# Substitutions in a nanobody against a RusA family endodeoxyribonuclease

The surface that the binder covers combines helices and loops near the target's N-terminus with several neighboring β-strands. The helical part is rich in leucine, while the loops and strands mix hydrophobic side chains with threonines and charged residues. The target is a RusA family crossover junction endodeoxyribonuclease from Auritidibacter ignavus, and the binder is a nanobody (VHH) of 113 residues.

Target sequence: MTPDEILGLPEGYLSLLAQEPSIEFTVPGNPVPKGRPRVTKTGHTYTPERTLNAELAILTAYTKAGGRKHHNKTTRFTVVMIFDLDHRRRVDIDNLQKTVLDGLNKWAWADDTQVTKVHAMKRHVPKGQAKTTITIYQHDPT

Starting nanobody sequence: DVQLQASGGGSVQAGGSLRLSCVASQNIDVSGRNGWYRQVPGSQRERVALIALTVTNYAGSVEGRFTISRDNAKNSIYLQMNNLKPEDSAVYYCRAAIDGVYWGQGTQVTVSS

Backbone model:
Amino acid sequence: MTPDEILGLPEGYLSLLAQEPSIEFTVPGNPVPKGRPRVTKTGHTYTPERTLNAELAILTAYTKAGGRKHHNKTTRFTVVMIFDLDHRRRVDIDNLQKTVLDGLNKWAWADDTQVTKVHAMKRHVPKGQAKTTITIYQHDPT
Amino acid sequence: DVQLQASGGGSVQAGGSLRLSCVASQNIDVSGRNGWYRQVPGSQRERVALIALTVTNYAGSVEGRFTISRDNAKNSIYLQMNNLKPEDSAVYYCRAAIDGVYWGQGTQVTVSS
């Protein structure tokens, strides 16, 4: 068990503490997983809308925190995502991450391939305290 | 509205001590990047000390002389500054994670020779 895991933090979080993030922001409400518009499919058009609204909420929080549109295709990014859920329903963490990356694509970075590391964690929190905390670090190509 | 109130700055001779306090109007997210930065006019604001849960991180120039602490019941972050040097003179800003990132208004620290 890593020191990060013992403290209830994403693996790799502590190694980043000494680095200055380019931005950190919080999106209120329960994290929303990336939805698909098929399968049990009758009436599933509402699922894509919920995903699109979640992506917009992420971008809105980014811009309110002072985030700018990024046009450079050579900068690399590390993204830390802490998902605080106030419910016990099953949610896959990779689908939560996809919503964040898709919501920030073309804004926080020009292309998703510029994101070279993701540190993510789900946590359970008391009712009414759900949120997503996103921290973005920039670094030179290696 | 969330407010951070920083206090405890002042003037002191080199070798002296000061204790900064930062009080938040709401609960601090103790897992966030909470702590102190400082700024000299004409320079960028620089990290001094951060505390995330029980882990502390210090700028190299202050390690061993400054101690950061947090009192969760009082929504407060403290910076004990010992063996102060003239180069520690700056405006000190507290930073706290709550439902976003917030900054205090700053408190001046002046260290004379």
């Amino acid at each position: 068990m890593t020191p990060d895991e013992i403290l209830g933090l994403p693996e790799g979080y502590l190694s980043l503490l000494a680095q200055e993030p380019s931005i950190e922001f919080t999106v209120p409400g329960n994290p929303v997983p990336k939805g698909r518009p098929r399968v049990t499919k009758t009436g599933h058009t509402y699922t894509p809308e919920r995903t699109l609204n979640a992506e917009l909420a992420i971008l809105t929080a980014y811009t309110k925190a002072g985030g700018r549109k990024h046009h450079n295709k050579t900068t690399r990014f590390t993204v830390v995502m802490i998902f605080d859920l106030d419910h016990r329903r099953r949610v896959d963490i990779d689908n939560l991450q996809k919503t964040v990356l898709d919501g920030l694509n073309k804004w926080a970075w020009a292309d998703d391939t510029q994101v070279t590391k993701v540190h993510a964690m789900k946590r359970h929190v008391p009712k009414g305290q759900a949120k997503t905390t996103i921290t973005i670090y920039q670094h030179d190509p290696t | 509205d969330v407010q951070l109130q920083a206090s405890g700055g002042g003037s002191v001779q080199a070798g002296g001590s000061l204790r900064l306090s930062c009080v938040a109007s709401q609960n601090i997210d103790v897992s966030g990047r909470n702590g102190w930065y400082r700024q000299v006019p004409g320079s960028q604001r620089e990290r001094v000390a951060l505390i995330a849960l029980t882990v502390t991180n210090y700028a190299g120039s202050v390690e061993g002389r400054f101690t950061i602490s947090r009192d969760n019941a009082k929504n407060s972050i403290y910076l004990q500054m010992n063996n102060l040097k003239p180069e520690d003179s700056a405006v000190y800003y507290c930073r706290a994670a709550i439902d976003g990132v917030y900054w205090g208004q700053g408190t001046q620290v002046t260290v004379s020779s």

All structures and binding effects described here are computed predictions, not laboratory measurements. Each variant makes one substitution in the incumbent, the best design up to that point, and is compared with it. Residues are numbered sequentially along each chain, not by an antibody scheme, and CDR1, CDR2 and CDR3 are the nanobody's three variable loops.

## 1. R95G

The first variant replaces binder Arg95, at the base of CDR3, with glycine. The starting design cannot be placed reliably on the target, so the arginine's partners are unknown. Predicted binding is weaker, and the starting design remains the incumbent. The variant has no dependable placement either. Glycine removes a positive charge and loosens the backbone, and either effect could contribute.

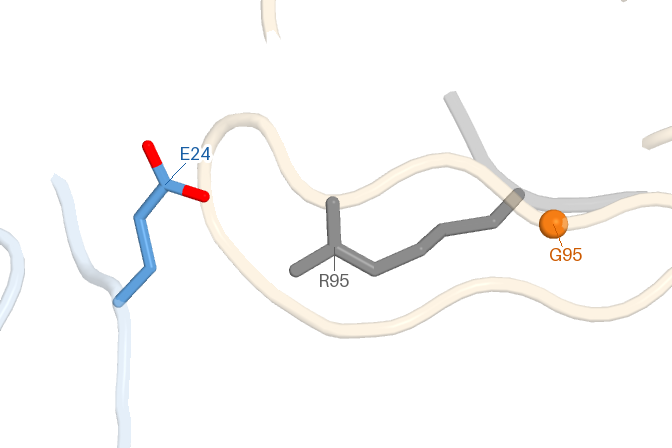
R95G near target Glu24, with the old side chain in gray, the new one in orange and target residues in blue. Throughout, dashed lines are the polar contacts of just the one model drawn; the description keeps to bonds found in a majority of the models.

## 2. S31D

Binder Ser31 in CDR1, which has no established contacts, becomes aspartate. The variant is a poorer predicted binder. A small neutral side chain has given way to a negatively charged one, but the modelled complex is too uncertain to show what that charge meets.

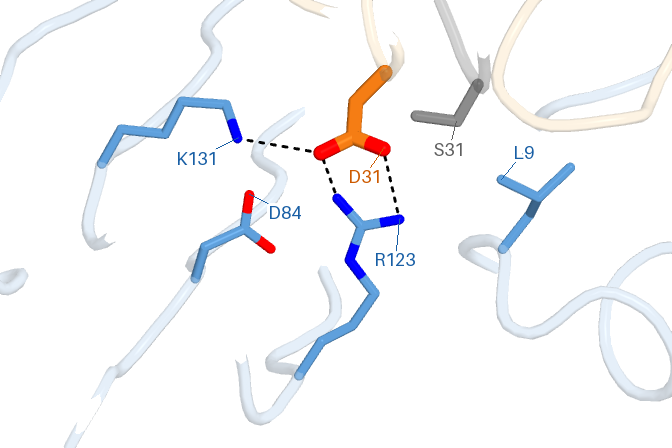
S31D with target Leu9, Asp84, Arg123 and Lys131.

## 3. T54Y

In CDR2, tyrosine takes the place of binder Thr54, whose partners are undefined. The substitution weakens predicted binding. Tyrosine keeps a hydroxyl but carries it much farther from the backbone, on a bulky ring. No reliable contacts are available to connect that difference to the result.

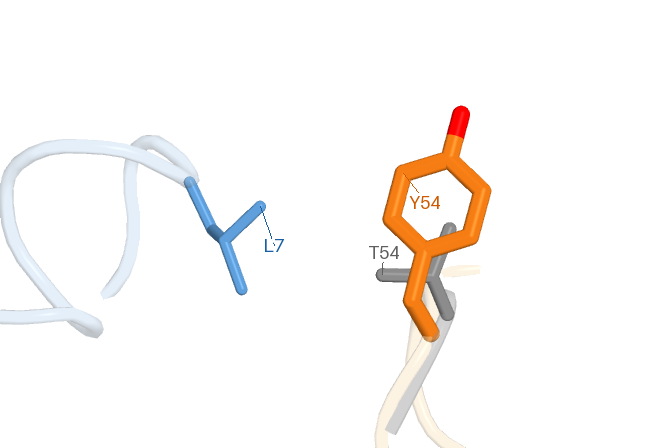
T54Y beside target Leu7.

## 4. G100E

This variant puts glutamate at binder Gly100, a CDR3 position with no assigned contact. Predicted binding is weaker than the incumbent's, and the binding geometry stays unresolved. Glutamate adds both bulk and negative charge, and this comparison cannot separate their effects.

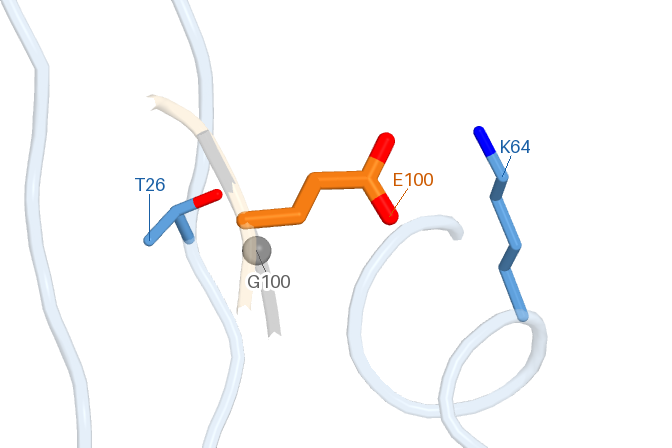
G100E with target Thr26 and Lys64.

## 5. N57Y

Binder Asn57 in CDR2, also without known partners, changes to tyrosine. The result is a poorer predicted binder. An aromatic ring offers more surface to bury than a small amide, but it helps only where it fits, and no trustworthy fit emerges here.

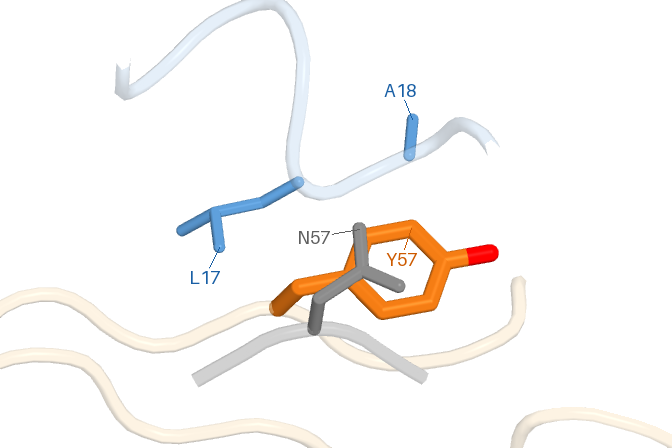
N57Y near target Leu17 and Ala18.

## 6. L50S

Serine replaces binder Leu50 at the start of CDR2, where the leucine's contacts cannot be assigned. Predicted binding weakens. The loss of hydrophobic surface might matter to the interface or to the nanobody's own packing, but the variant's uncertain placement leaves the cause open.

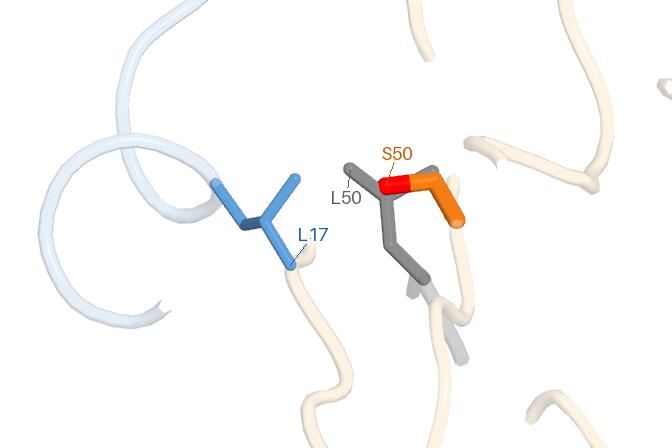
L50S beside target Leu17.

## 7. D99Y

Binder Asp99 in CDR3, whose position against the target is unsettled, becomes tyrosine. This variant is a poorer predicted binder than the starting design. Exchanging a carboxylate for a neutral aromatic group yields no well-defined complex, so contacts offer no explanation.

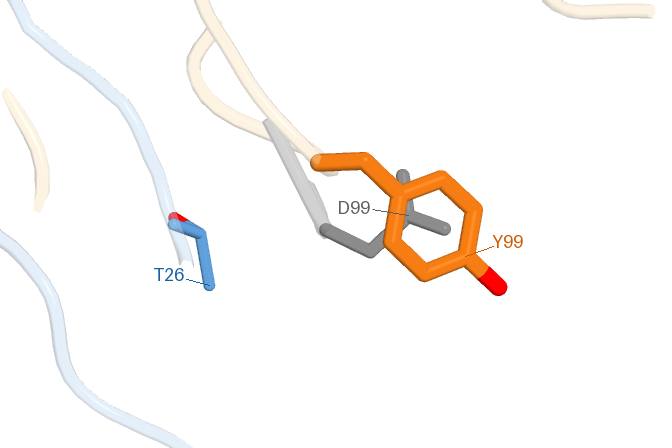
D99Y near target Thr26.

## 8. V101D

Aspartate is substituted for binder Val101, near the end of CDR3 and without identifiable target neighbors. Predicted binding is weaker. The new contacts are equally uncertain, although one possibility is that the position suits a nonpolar, branched side chain better than a charged one.

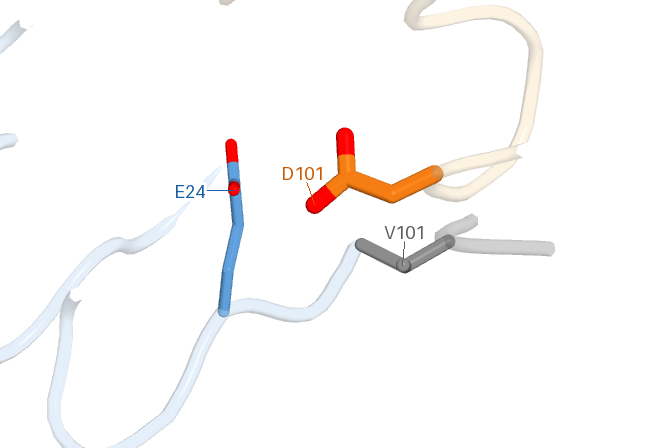
V101D beside target Glu24.

## 9. S31R

Binder Ser31, still without defined contacts, is changed to the long, positively charged arginine. The variant is a poorer predicted binder, and its orientation on the target is unreliable. Since both aspartate and arginine fall behind serine, the sign of the charge alone is an unlikely cause. A preference for a small, neutral residue would fit both results.

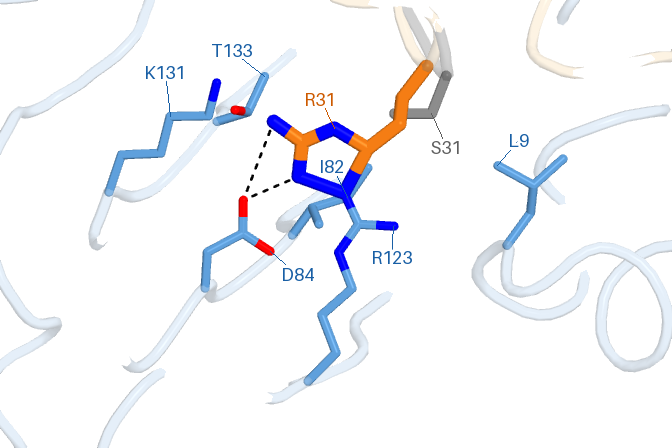
S31R with target Leu9, Ile82, Asp84, Arg123, Lys131 and Thr133.

## 10. V55Y

In CDR2, binder Val55 gives way to tyrosine. What the valine touches in the incumbent is unknown. Predicted binding is weaker with the larger residue. A compact side chain may be easier to accommodate here, though there is no dependable interface against which to check that idea.

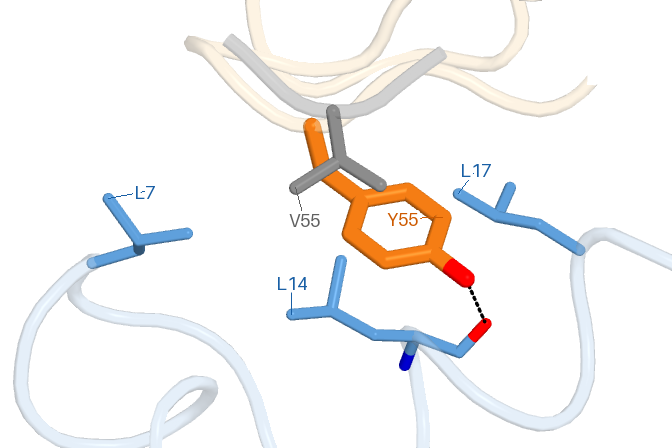
V55Y near target Leu7, Leu14 and Leu17.

## 11. V101N

Asparagine, a neutral counterpart of aspartate, replaces binder Val101, whose partners remain unassigned. It makes a poorer predicted binder, again with no settled placement. Both polar replacements trail valine, which suggests that losing its hydrophobic character or branched shape matters whether or not a charge is added.

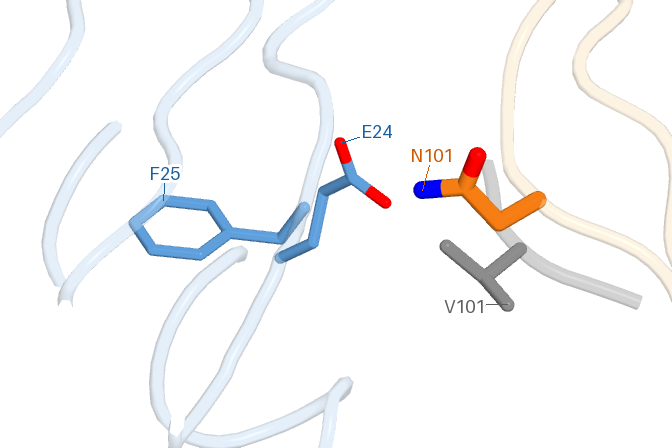
V101N with target Glu24 and Phe25.

## 12. L50Y

Binder Leu50, with no known target contact, becomes tyrosine. Predicted binding is weaker, so the starting design is still the incumbent. The complex remains poorly defined. With both a smaller and a larger hydroxyl-bearing residue disfavored, leucine's size and aliphatic character may suit this position.

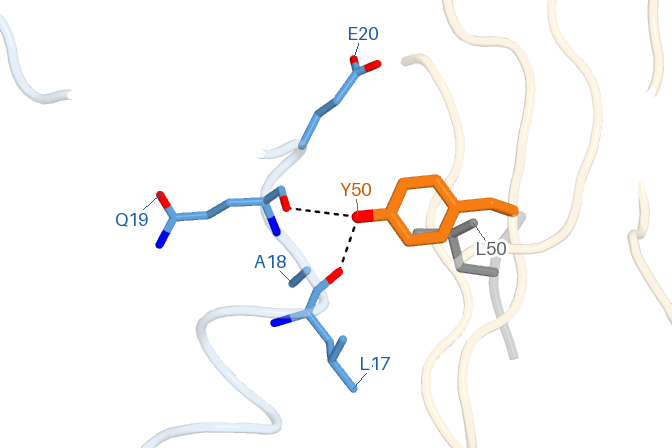
L50Y near target Leu17, Ala18, Gln19 and Glu20.

## 13. A97L

Leucine replaces binder Ala97 in CDR3, where the alanine has no assignable contacts. Predicted binding is far stronger, and A97L is carried forward in the new incumbent.

The nanobody now adopts a well-defined position, with Leu97 lying against target Glu24, Phe25 and Thr26, consecutive residues of one strand. Leucine reaches farther than alanine's methyl group and can cover nonpolar surface, including the carbon atoms of polar residues. This added packing plausibly anchors CDR3 and helps one binding orientation prevail.

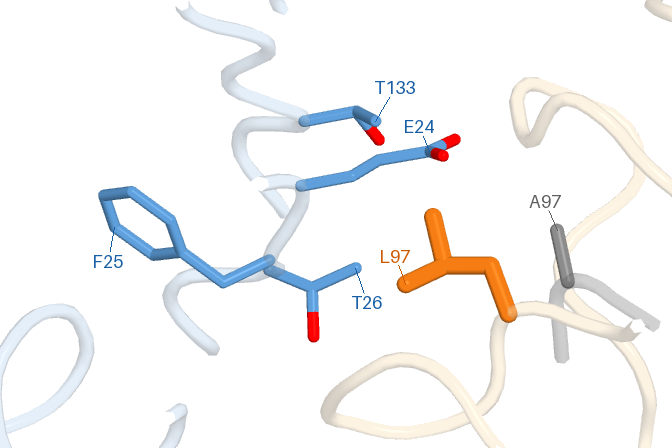
A97L with target Glu24, Phe25, Thr26 and Thr133.

## 14. G100R

In the A97L incumbent, binder Gly100 in CDR3 makes only glancing contact with target Glu24. This variant changes it to arginine. It is a better predicted binder, and the incumbent becomes A97L/G100R.

Arg100 rests against target Ala65 in a helix. Elsewhere, the backbone of binder Asp99 gains a hydrogen bond to target Thr26, while binder Arg33 loses one to target Tyr137. The new arginine forms no salt bridge, so its benefit may come from its reach and from an adjustment of CDR3 along the strand. Glutamate at this position weakened predicted binding, which hints that length alone is insufficient, but that variant lacked A97L and is not directly comparable.

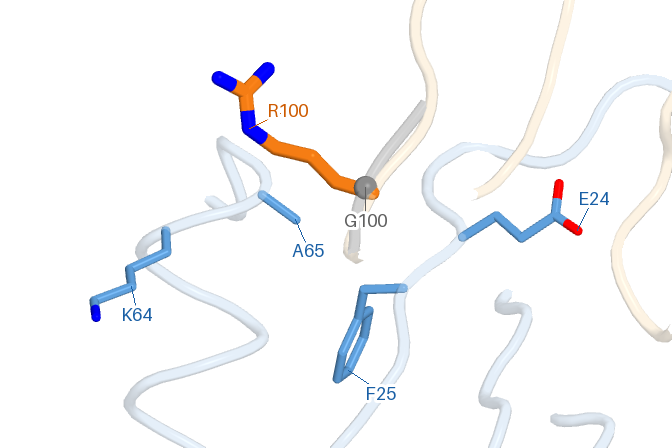
G100R with target Glu24, Phe25, Lys64 and Ala65.

## 15. A52V

Binder Ala52 in CDR2, which sits against target Tyr13, is enlarged to valine. The substitution strengthens predicted binding and is kept, giving the incumbent A52V/A97L/G100R.

Val52 itself only grazes target Leu9, Tyr13 and Leu17, but contacts shift across the interface. Binder Asp29 gains a hydrogen bond to target Thr26 and packing against Thr133, and binder Arg33 gains a salt bridge with target Glu20. Binder Leu53, Val55 and Leu97 lose their packing against target Leu9, Leu14 and Thr26, respectively. The valine's own contacts do not explain the improvement. Its extra bulk may reseat the nanobody in a way that favors the polar interactions of CDR1.

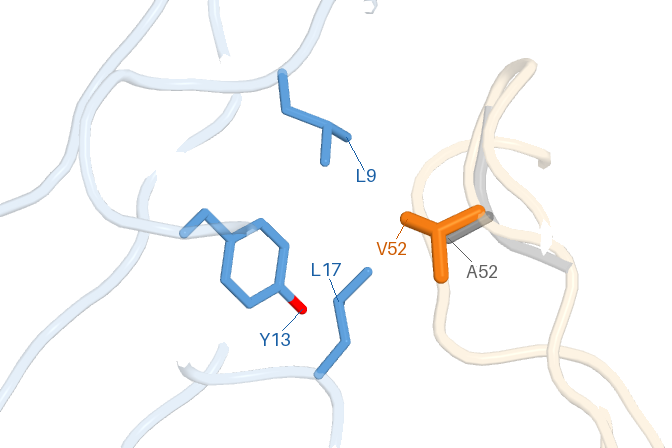
A52V near target Leu9, Tyr13 and Leu17.

## 16. R33K

Lysine replaces binder Arg33 in CDR1. In the incumbent, this arginine hydrogen-bonds to the backbone of target Leu17 and Gln19, forms the salt bridge with Glu20 and lies against Pro21 and Glu24. It also has a hydrogen bond to target Tyr137 once more, and its own backbone bonds to Glu24. The variant is a poorer predicted binder, so arginine stays.

Lys33 retains most of these interactions, adding packing against target Tyr13 and Leu17 and a hydrogen bond to the Leu16 backbone, but the Glu20 salt bridge disappears. Binder Asp29 also loses its hydrogen bonds to target Thr26 and Thr133, along with its packing against the latter. New packing of binder Leu53 against target Gly8 and Leu9, and of binder Leu97 against Thr26, apparently does not compensate. Because the charge is unchanged, arginine's advantage probably lies in its broad guanidinium group, which can engage backbone oxygens and a carboxylate together.

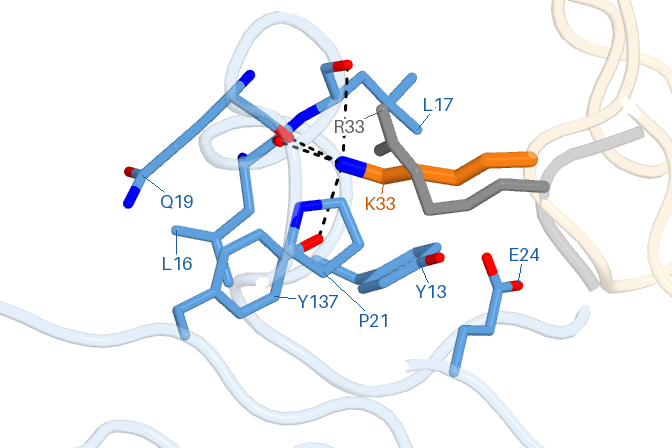
R33K with target Tyr13, Leu16, Leu17, Gln19, Pro21, Glu24 and Tyr137.

## 17. D29T

Threonine is substituted for binder Asp29 in CDR1. The aspartate hydrogen-bonds to target Thr26 and Thr133, contacts Lys131 and Thr133 closely, and forms a salt bridge with Lys131. Predicted binding is essentially unchanged, and the incumbent is retained.

Thr29 nestles against target Thr26 and Lys131 and makes a hydrogen bond to Lys131 in place of the salt bridge. Binder Leu97 regains its packing against target Thr26, and the backbone of binder Asp99 gains a hydrogen bond to the same residue. These gains may offset the lost aspartate contacts, suggesting that a negative charge is not essential here.

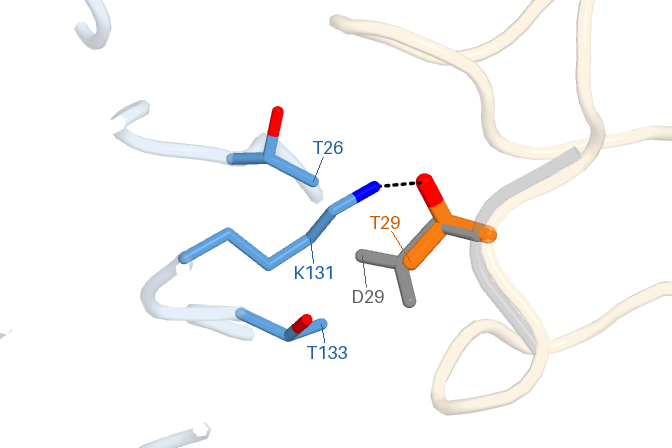
D29T with target Thr26, Lys131 and Thr133.

## The final design and what the predictions favor

The best design is A52V/A97L/G100R, a far better predicted binder than the starting nanobody, with a confidently modelled interface.

Final nanobody sequence: DVQLQASGGGSVQAGGSLRLSCVASQNIDVSGRNGWYRQVPGSQRERVALIVLTVTNYAGSVEGRFTISRDNAKNSIYLQMNNLKPEDSAVYYCRALIDRVYWGQGTQVTVSS

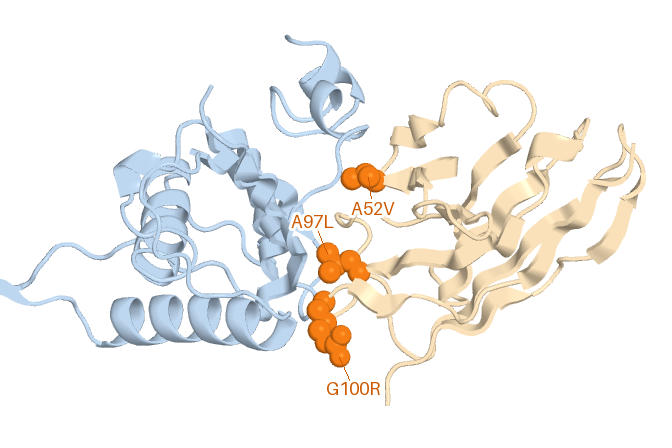
The whole final complex, with the target in pale blue, the binder in pale orange and the side chains of A52V/A97L/G100R as orange spheres.

The predictions favor a CDR3 that engages the target strand from Glu24 to Thr26. Leucine at binder position 97, the source of the largest improvement, supplies hydrophobic packing against Glu24 and Phe25. Binder Arg95 forms a salt bridge with target Glu24 and binder Val101 lies against it, which may explain in hindsight the preference for a basic residue at 95 and a nonpolar one at 101. The backbones of binder Ile98 and Asp99 hydrogen-bond to target Thr26, and the long side chain of binder Arg100 extends the interface to target Ala65.

In CDR1, the predictions favor arginine at 33, where it links target Glu20, the nearby backbone, Glu24 and Tyr137. A small, neutral serine suits position 31, against target Ile82 and Thr133. Position 29 accepts either aspartate or threonine as a polar partner for target Lys131.

In CDR2, the favored side chains are modest in size, including valine at 52. Binder Thr54 hydrogen-bonds to the backbone of target Leu7, binder Val55 covers target Leu7 and Leu9, and binder Leu53 and Asn57 meet target Arg123 and Leu17, respectively. The nanobody framework also contributes, with Tyr37 hydrogen-bonding to target Glu20 and Arg47 resting against target Ala18.

The predictions argue against lysine at binder position 33, even though it conserves the charge. They also disfavor tyrosine at 50, 54, 55, 57 or 99, serine at 50, aspartate or arginine at 31, glycine at 95, glutamate at 100, and aspartate or asparagine at 101, although these were tried only in the starting design, whose placement is uncertain. Overall, they favor a binder that combines moderate aliphatic bulk at positions 52 and 97 with arginines at 33, 95 and 100, while keeping its CDR3 backbone close enough to hydrogen-bond to the target strand.